Engineer: The target is a bacterial thioredoxin family protein, and the site mixes a loop, a helix face and a stretch of strand. How does a nanobody cover its greasy patches while satisfying the charges and backbone groups beside them?

The target sequence is MQFIVYTKKGDAMTMAIVGQIRSLLSGKGLTAQVQLVDDPNLLAMNGIESTPTVVLDGMPICQGYIPSRTELERAVDRQIKALASRDHDKEESSSLYGQNRRR

The starting nanobody is QVQLVESGGGLVQAGGSLRLSCAASGSTSNIAYMGWYRQAPGKQRELVAVIASDGATNYADSVEGRSTISSDNAKNTVYLQLSSLKPEDTAVYYCNADVYPSRSSGILDDYWGQGTQVTVSS

The predicted pose of the binder on its target:
């Protein structure tokens, strides 16, 4: 699980978001990485039009505003469930001759 | 590479004050943010205060009005002044730095001190 936080250089308000992510991950016993990105060229290359933007495993979860702790927590919980589902689907597909049946 | 050493922790009575210090060494010219986190037993680590290299600050709600983060750039040292201390401020306090690599691409690495214990008795 990886967070990327896109921001402007020297924005101490963005560090409140990073701090909440660090707090939330430690409370769940997660070792997910938090990357802080403030290079305008990297923002442009990634299509970031407003800051702050918070991305979780490639999915933007907030753009151009500071998310609440509740928004961050919901996003983490959804991603934990999605990762558990992907592991379950991998087990099922490996148990059959390459066919995933759909009705 | 950055090393961080905290000092100034200890036992203090409720209503008292304490100043924590964090001395940074190594590649300190690349530090973008320095901050203080704390962790009480059985609780998650939480941000207390942060200071950017241009002097901008941000504080957790739980300590706003009772804390001041400041820096002495000549000494590569960041301070956290805590006042009106309460028993709930009891925690291990960690210094943190978010640092550009020497060939910065605008992606920061985090460094942490070993922590200093603050104990507030009632």
């Amino acid at each position: 699980m990886q967070f990327i936080v896109y921001t402007k250089k020297g924005d101490a308000m963005t560090m409140a978001i990073v701090g909440q992510i660090r707090s939330l991950l430690s409370g769940k016993g997660l070792t997910a990485q938090v990357q802080l990105v403030d290079d305008p060229n990297l923002l442009a290359m990634n299509g970031i039009e407003s800051t702050p933007t918070v991305v979780l495993d490639g999915m933007p979860i907030c753009q151009g505003y500071i998310p609440s702790r509740t928004e961050l927590e919901r996003a983490v919980d959804r991603q934990i469930k999605a990762l558990a589902s992907r592991d379950h689907d991998k087990e099922e597909s490996s148990s059959l001759y390459g066919q995933n049946r759909r009705r | 590479q950055v090393q961080l050493v905290e000092s100034g922790g200890g036992l203090v009575q409720a209503g008292g004050s304490l100043r924590l210090s964090c001395a940074a060494s190594g590649s300190t010219s690349n530090i973008a943010y320095m901050g203080w986190y704390r962790q009480a037993p059985g609780k998650q680590r939480e941000l207390v205060a942060v200071i950017a290299s241009d002097g901008a600050t941000n504080y957790a709600d739980s300590v706003e009005g009772r804390s001041t983060i400041s820096s002495d750039n000549a000494k590569n040292t960041v301070y956290l002044q805590l006042s009106s201390l309460k028993p709930e401020d009891t925690a291990v306090y960690y210094c943190n730095a978010d640092v550009y690599p020497s060939r910065s691409s605008g992606i920061l690495d985090d460094y942490w001190g070993q922590g200093t214990q603050v104990t507030v008795s009632s």

Analyst: We can follow that step by step, comparing each variant with the template, the best design so far. Every structure and effect here comes from computational prediction, and none is measured. Numbering runs sequentially along each chain, with no antibody scheme.

Engineer: I need a binder at least as good as the template. Does N58A with D98L and Y100S clear that bar?

Analyst: No, it is predicted to fall short. Binder position 58 in CDR2 stops packing on target Ala12, and position 100 in CDR3 loses its hydrogen bond to target Asp38. Binder Leu98 still touches target Met15 but cannot form the salt bridge to target Arg22, which binder Asp110 takes up. The blame cannot be divided among the changes.

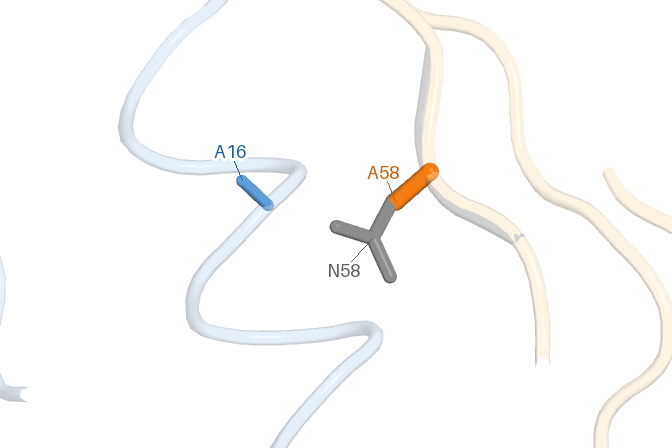
N58A near target Ala16, with the old binder laid onto the new pose, the old side chain gray, the new one orange and target residues blue. Only one of the repeated predictions is pictured each time, with dashes for its possible hydrogen bonds; the text follows the consensus of the predictions, so the two can differ.

Engineer: Does Y100I with G106M and L108V lose or gain affinity?

Analyst: It is predicted to lose a great deal, and no reliable pose emerges. In the template's CDR3, Tyr100 bonds to target Asp38, Gly106 grazes target Leu36 and Val37, and Leu108 packs on that same leucine. Disturbing them together may unseat the loop.

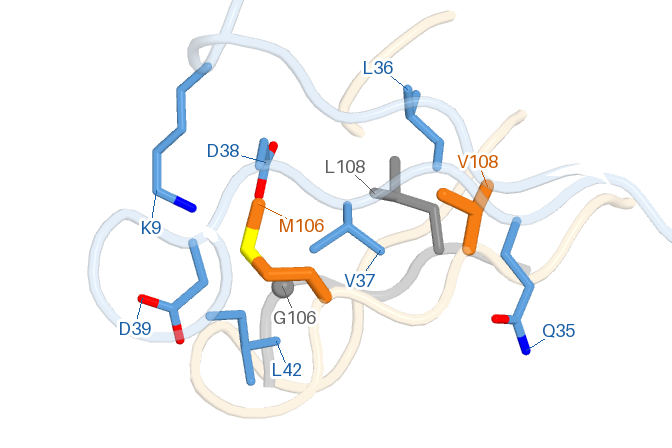
G106M and L108V near target Leu36, Val37 and Asp38, with the variant laid onto the earlier design's pose.

Engineer: Is it true that A56S with N58W would leave binding unaffected?

Analyst: No, predicted binding rises, and this becomes the template. In CDR2, Ser56 bonds to the backbone of target Gly10, which alanine only brushed. Binder Trp58 spreads over target Ala12, Met13 and Ala16, where asparagine reached just Ala12. A broad ring plausibly suits that nonpolar patch, though either change could contribute.

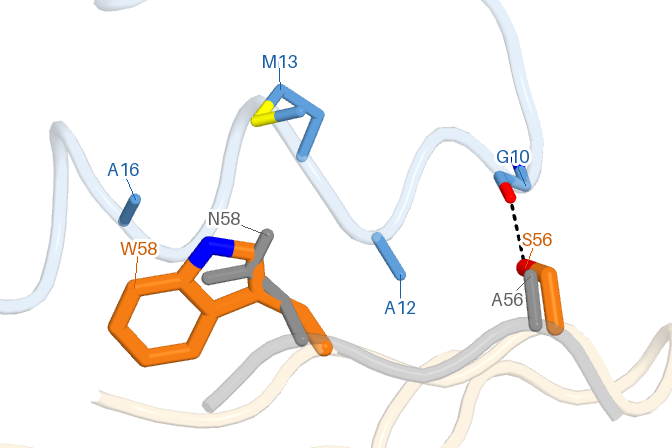
N58W and A56S with target Gly10, Ala12, Met13 and Ala16.

Engineer: Would swapping the template for the A52S variant improve our hit?

Analyst: Yes, a predicted improvement, and it carries forward. Binder Ala52 in CDR2 only packed on target Gly10. Serine keeps that contact and bonds to the glycine's backbone, while binder Ser56 gives up its own bond there. Position 52 seems well placed for a compact hydrogen-bonding group.

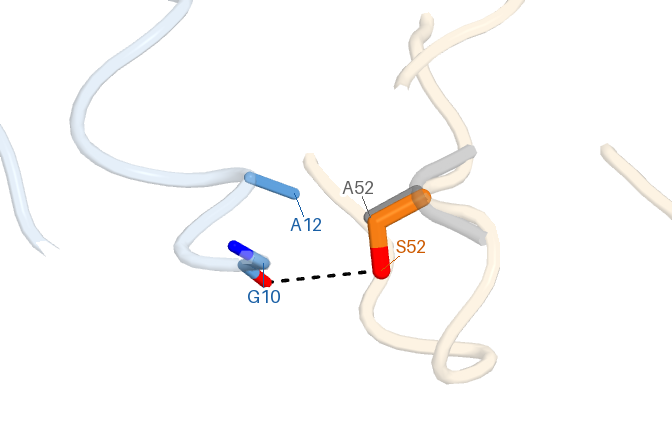
A52S with target Gly10 and Ala12.

Engineer: Does D54Y with S56W and L108K at least match the template?

Analyst: No, it is predicted to fall far short, and its placement is uncertain. Binder Asp54 and Ser56 lie lightly against the target loop around Gly10, where large rings may not fit. Binder Leu108 packs on target Leu36 and pairs with its backbone, so lysine could also put a charge on a greasy spot.

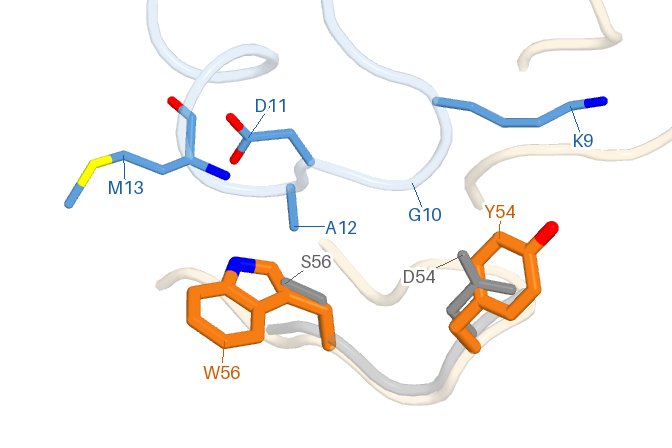
S56W and D54Y by target Lys9 through Met13, with the variant laid onto the earlier design's pose.

Engineer: Does S56A alone lose or gain affinity?

Analyst: It loses predicted affinity, so serine stays. Either binder residue only skims target Gly10 and Ala12, and binder Asn96 even gains a hydrogen bond to target Arg22. The contacts do not explain the loss.

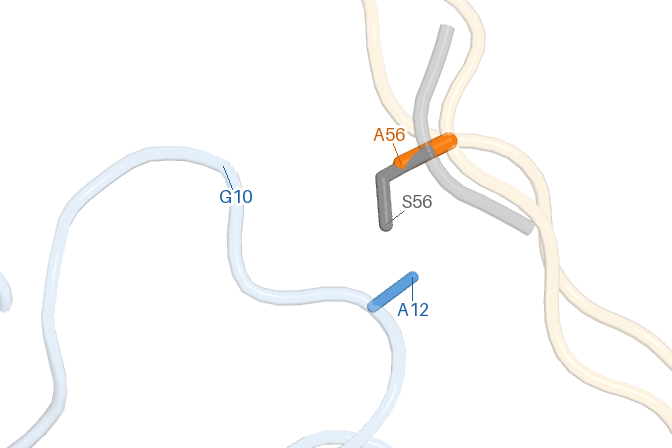
S56A with target Gly10 and Ala12.

Engineer: Would Y100H leave binding unaffected?

Analyst: Yes, essentially unaffected in the prediction, and the template keeps tyrosine. Binder Tyr100 bonds to and packs on target Asp38, whereas histidine packs on target Leu36 and bonds to its backbone. One polar ring appears to trade evenly for another.

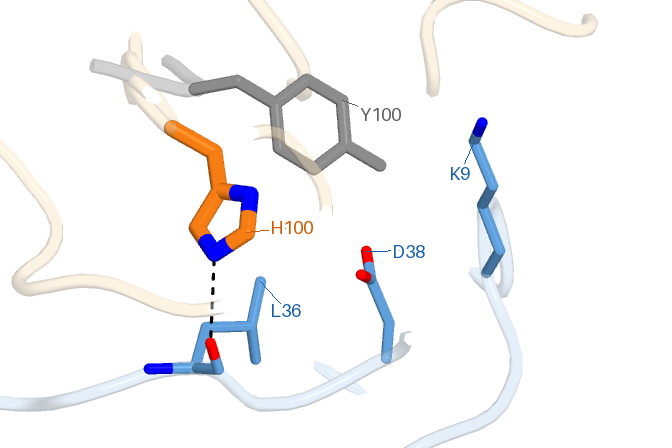
Y100H with target Lys9, Leu36 and Asp38.

Engineer: Would S56N with G106D improve our hit?

Analyst: No, it is a large predicted setback. Binder Asn56 gains a bond to the backbone of target Gly10. But binder Gly106 pairs its backbone with target Asp38, and aspartate loses that bond, only grazing target Leu36, Val37 and Leu42. Glycine's flexibility may matter, or the new acid may repel the target's nearby acids, but neither change is isolated.

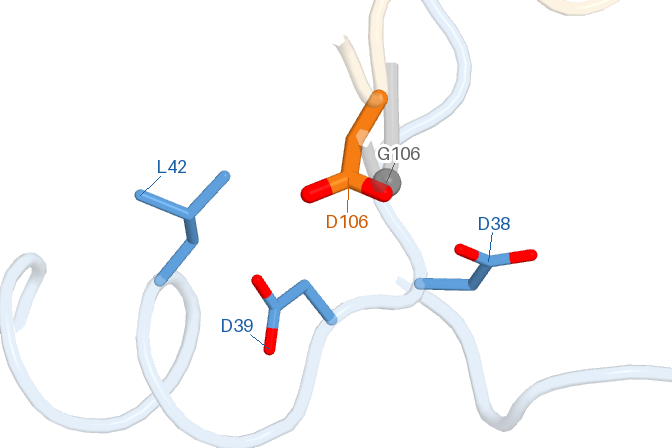
G106D with target Asp38, Asp39 and Leu42.

Engineer: Does Y33V with S56L and I107V meet the template's standard?

Analyst: No, it is predicted to be far below, without a dependable pose. In the template, CDR1's Tyr33 bonds to the backbone of target Gly10 and Asp11 and packs on target Gly10 and Met15. Binder Ile107 rests on target Gln35 and Leu42, while binder Ser56 hardly touches the target. Any of these changes could be responsible.

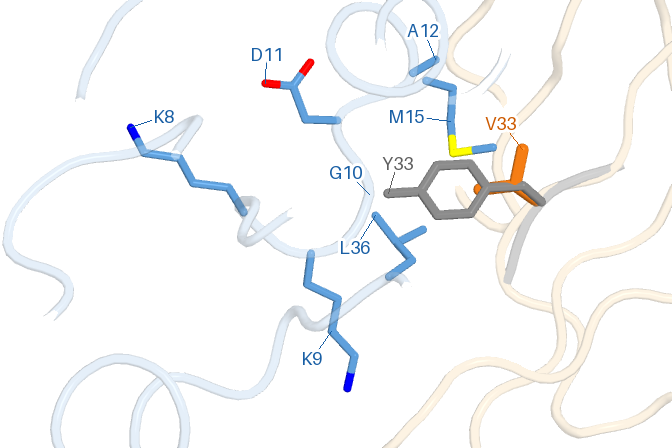
Y33V near target Gly10, Asp11 and Met15, with the variant laid onto the earlier design's pose.

Engineer: Which way does affinity move with Y33L alone?

Analyst: Predicted affinity falls sharply. Binder Leu33 keeps the contact with target Met15 but has no hydroxyl for the loop backbone. In the framework, Tyr37 lets go of target Arg22, and Gln44 loses its bond to target Ser23. Leucine may still take up considerable room while giving less than tyrosine in return.

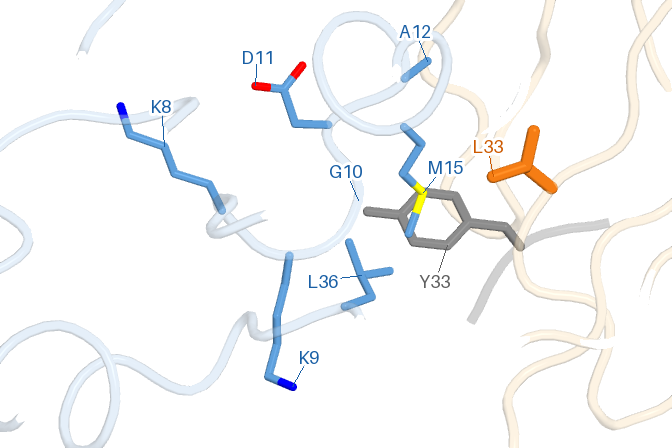
Y33L with target Gly10, Asp11, Met15 and Leu36.

Engineer: Is binding indifferent to Y33Q with D110Q?

Analyst: No, it is predicted to drop steeply. Though polar, binder Gln33 makes none of tyrosine's bonds to the loop and just packs on target Met15, and the same framework contacts disappear. In CDR3, Gln110 replaces a salt bridge to target Arg22 with a neutral hydrogen bond and packing. Both changes may cost something.

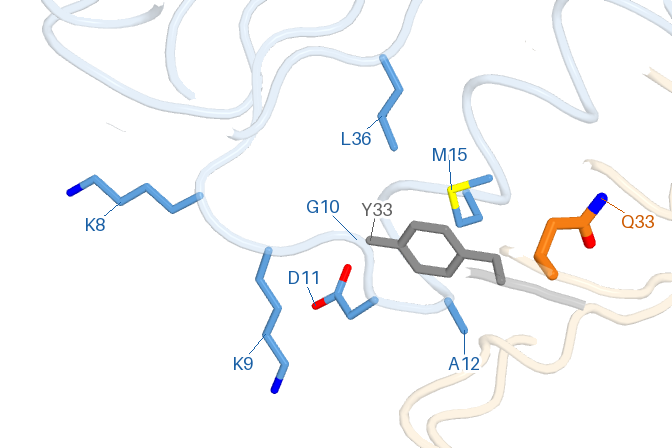
Y33Q with target Gly10, Asp11, Met15 and Leu36.

Engineer: Would moving to N96T with D98M give us a better hit?

Analyst: No, the prediction is a major setback. In CDR3, Thr96 loses asparagine's faint touch on target Arg22. Binder Met98 packs on target Met15 and Leu36 but gives up aspartate's salt bridge to that arginine. As with the earlier D98L combination, nonpolar contact may be poor compensation for the charge pair.

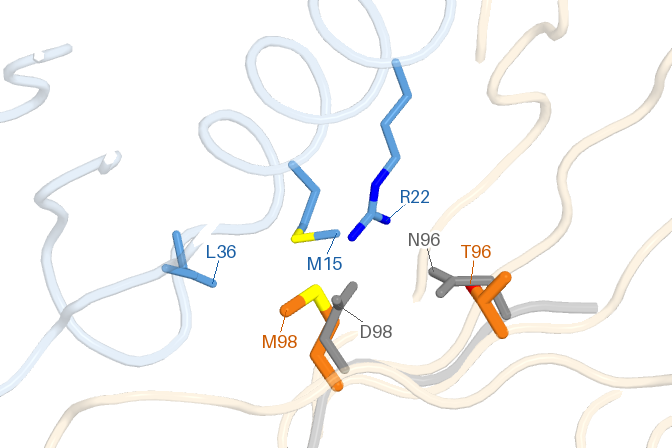
D98M and N96T with target Met15, Arg22 and Leu36.

Engineer: Is V50I with D54S and I107V at least as good as the template?

Analyst: No, it is predicted to be much weaker. Binder Ile50 in CDR2 adds target Ala16 to valine's contacts with Ala12 and Met15. However, binder Ser54 no longer brushes target Lys9, binder Val107 misses target Leu42, and binder Gln44 loses its bond to target Ser23. These modest shifts do not clearly account for so large a drop.

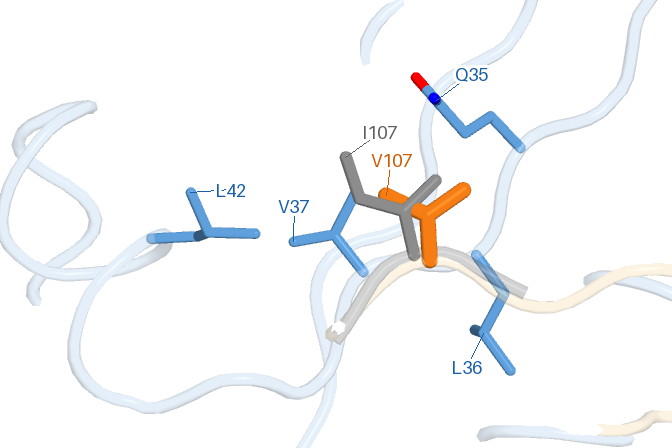
I107V with target Gln35, Leu36, Val37 and Leu42.

Engineer: Does S52N gain affinity or lose it?

Analyst: It loses heavily in the prediction. Binder Asn52 keeps the backbone bond to target Gly10 but not serine's packing there, and binder Val50 comes off target Ala12. The bond alone is evidently insufficient, and the larger amide probably spoils a close fit.

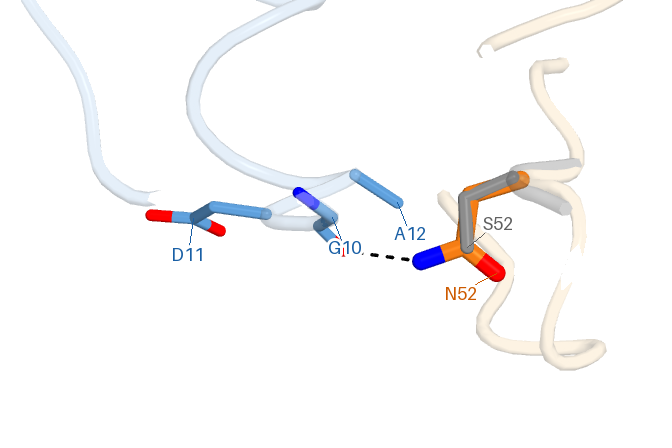
S52N with target Gly10, Asp11 and Ala12.

Engineer: Is it true that Y33A would make no difference to binding?

Analyst: No, predicted binding rises, and this is the new template. Binder Ala33 touches only target Met15, giving up the same loop bonds and framework contacts as leucine did. This time, though, binder Leu47 gains target Ala16 and Gln20, and binder Val50 also reaches Ala16. I infer that alanine frees enough room for the nanobody to settle against the helix, whereas leucine and glutamine do not.

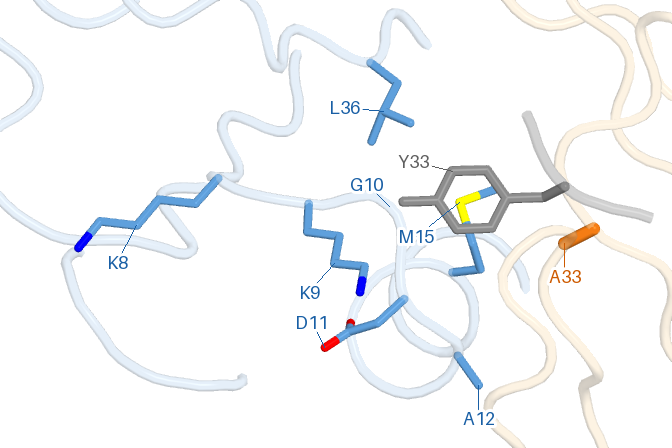
Y33A with target Gly10, Asp11, Met15 and Leu36.

Engineer: Would swapping in M34V, D98E and Y100D improve our hit?

Analyst: Yes, it is a predicted improvement, and all three carry forward. Binder Glu98 keeps the salt bridge to target Arg22 and the contact with target Met15, and its longer chain reaches target Val18. Binder Leu108 gains a backbone hydrogen bond to the same arginine. Binder Asp100 drops tyrosine's packing on target Leu36, and position 34 in CDR1 has no lasting contact either way. Glutamate is a plausible contributor, but the gain belongs to the set.

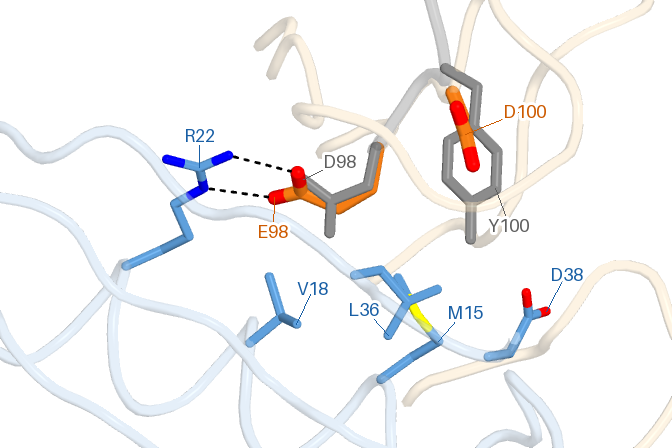
D98E and Y100D with target Met15, Val18, Arg22, Leu36 and Asp38.

Engineer: Does E98L clear the bar that this template sets?

Analyst: No, it is predicted to fall short. Binder Leu98 packs on target Met15, Val18 and now Gly19, but the salt bridge to target Arg22 is gone. Binder Asp54 also stops packing on target Lys9 and Asp11. This single change supports the inference that position 98 benefits from an acid.

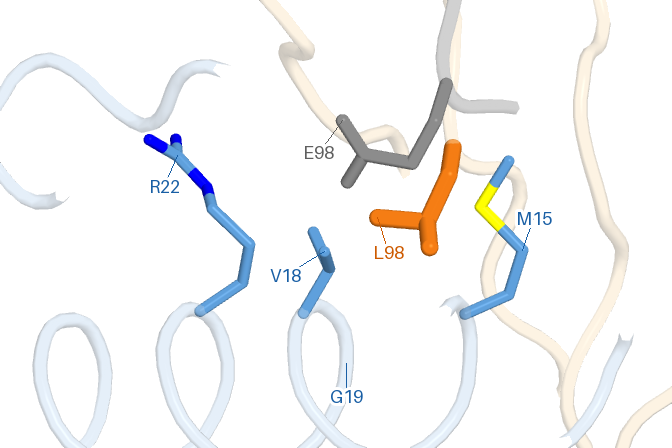
E98L with target Met15, Val18, Gly19 and Arg22.

Engineer: Is S52Y a loss or a gain in affinity?

Analyst: A large predicted loss, with no trustworthy pose. Binder Ser52 nestles against target Asp11 and Ala12 while bonding to the backbone of target Gly10. A tyrosine ring is probably too big for that space, consistent with the result for asparagine.

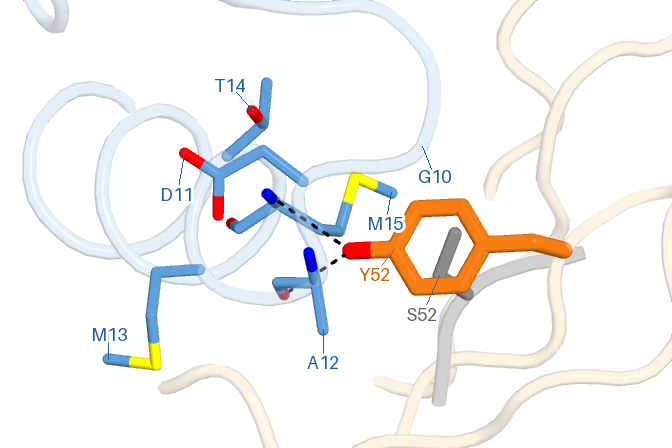
S52Y by target Gly10 through Met15, with the variant laid onto the earlier design's pose.

Engineer: Which design comes out best overall?

Analyst: The one carrying Y33A, M34V, A52S, A56S, N58W, D98E and Y100D. It is predicted to bind far better than the start, and its modelled interface is confident.

Its sequence is QVQLVESGGGLVQAGGSLRLSCAASGSTSNIAAVGWYRQAPGKQRELVAVISSDGSTWYADSVEGRSTISSDNAKNTVYLQLSSLKPEDTAVYYCNAEVDPSRSSGILDDYWGQGTQVTVSS

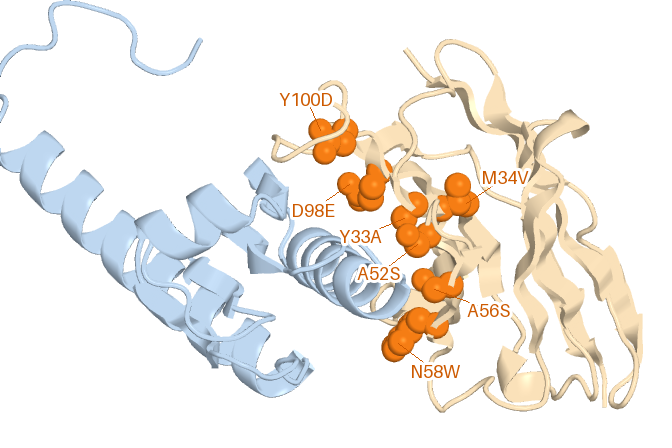
The final complex, with the target pale blue, the binder pale orange and the side chains that differ from the start as orange spheres.

Engineer: So what does this target want from a binder?

Analyst: The predictions favor a close fit along the helix, with alanine at binder position 33 and nonpolar Leu47, Val50 and Trp58 covering the face around target Ala12, Met15 and Ala16. At the target's loop they favor serines at binder positions 52 and 56, which in the final model bond to the backbone of target Gly10 and Ala12 respectively, with binder Asp54 pairing with target Lys9.

Target Arg22 is best met by acids, here binder Glu98 and Asp110. Binder Gly106, Ile107 and Leu108 lie along the target's strand with backbone pairing and packing, and seem worth keeping, although they change only in combinations. Binder position 100 looks more tolerant. The predictions disfavor anything bulkier than serine at binder position 52, mid-sized replacements such as leucine at 33, and giving up the charge at 98 for nonpolar contact.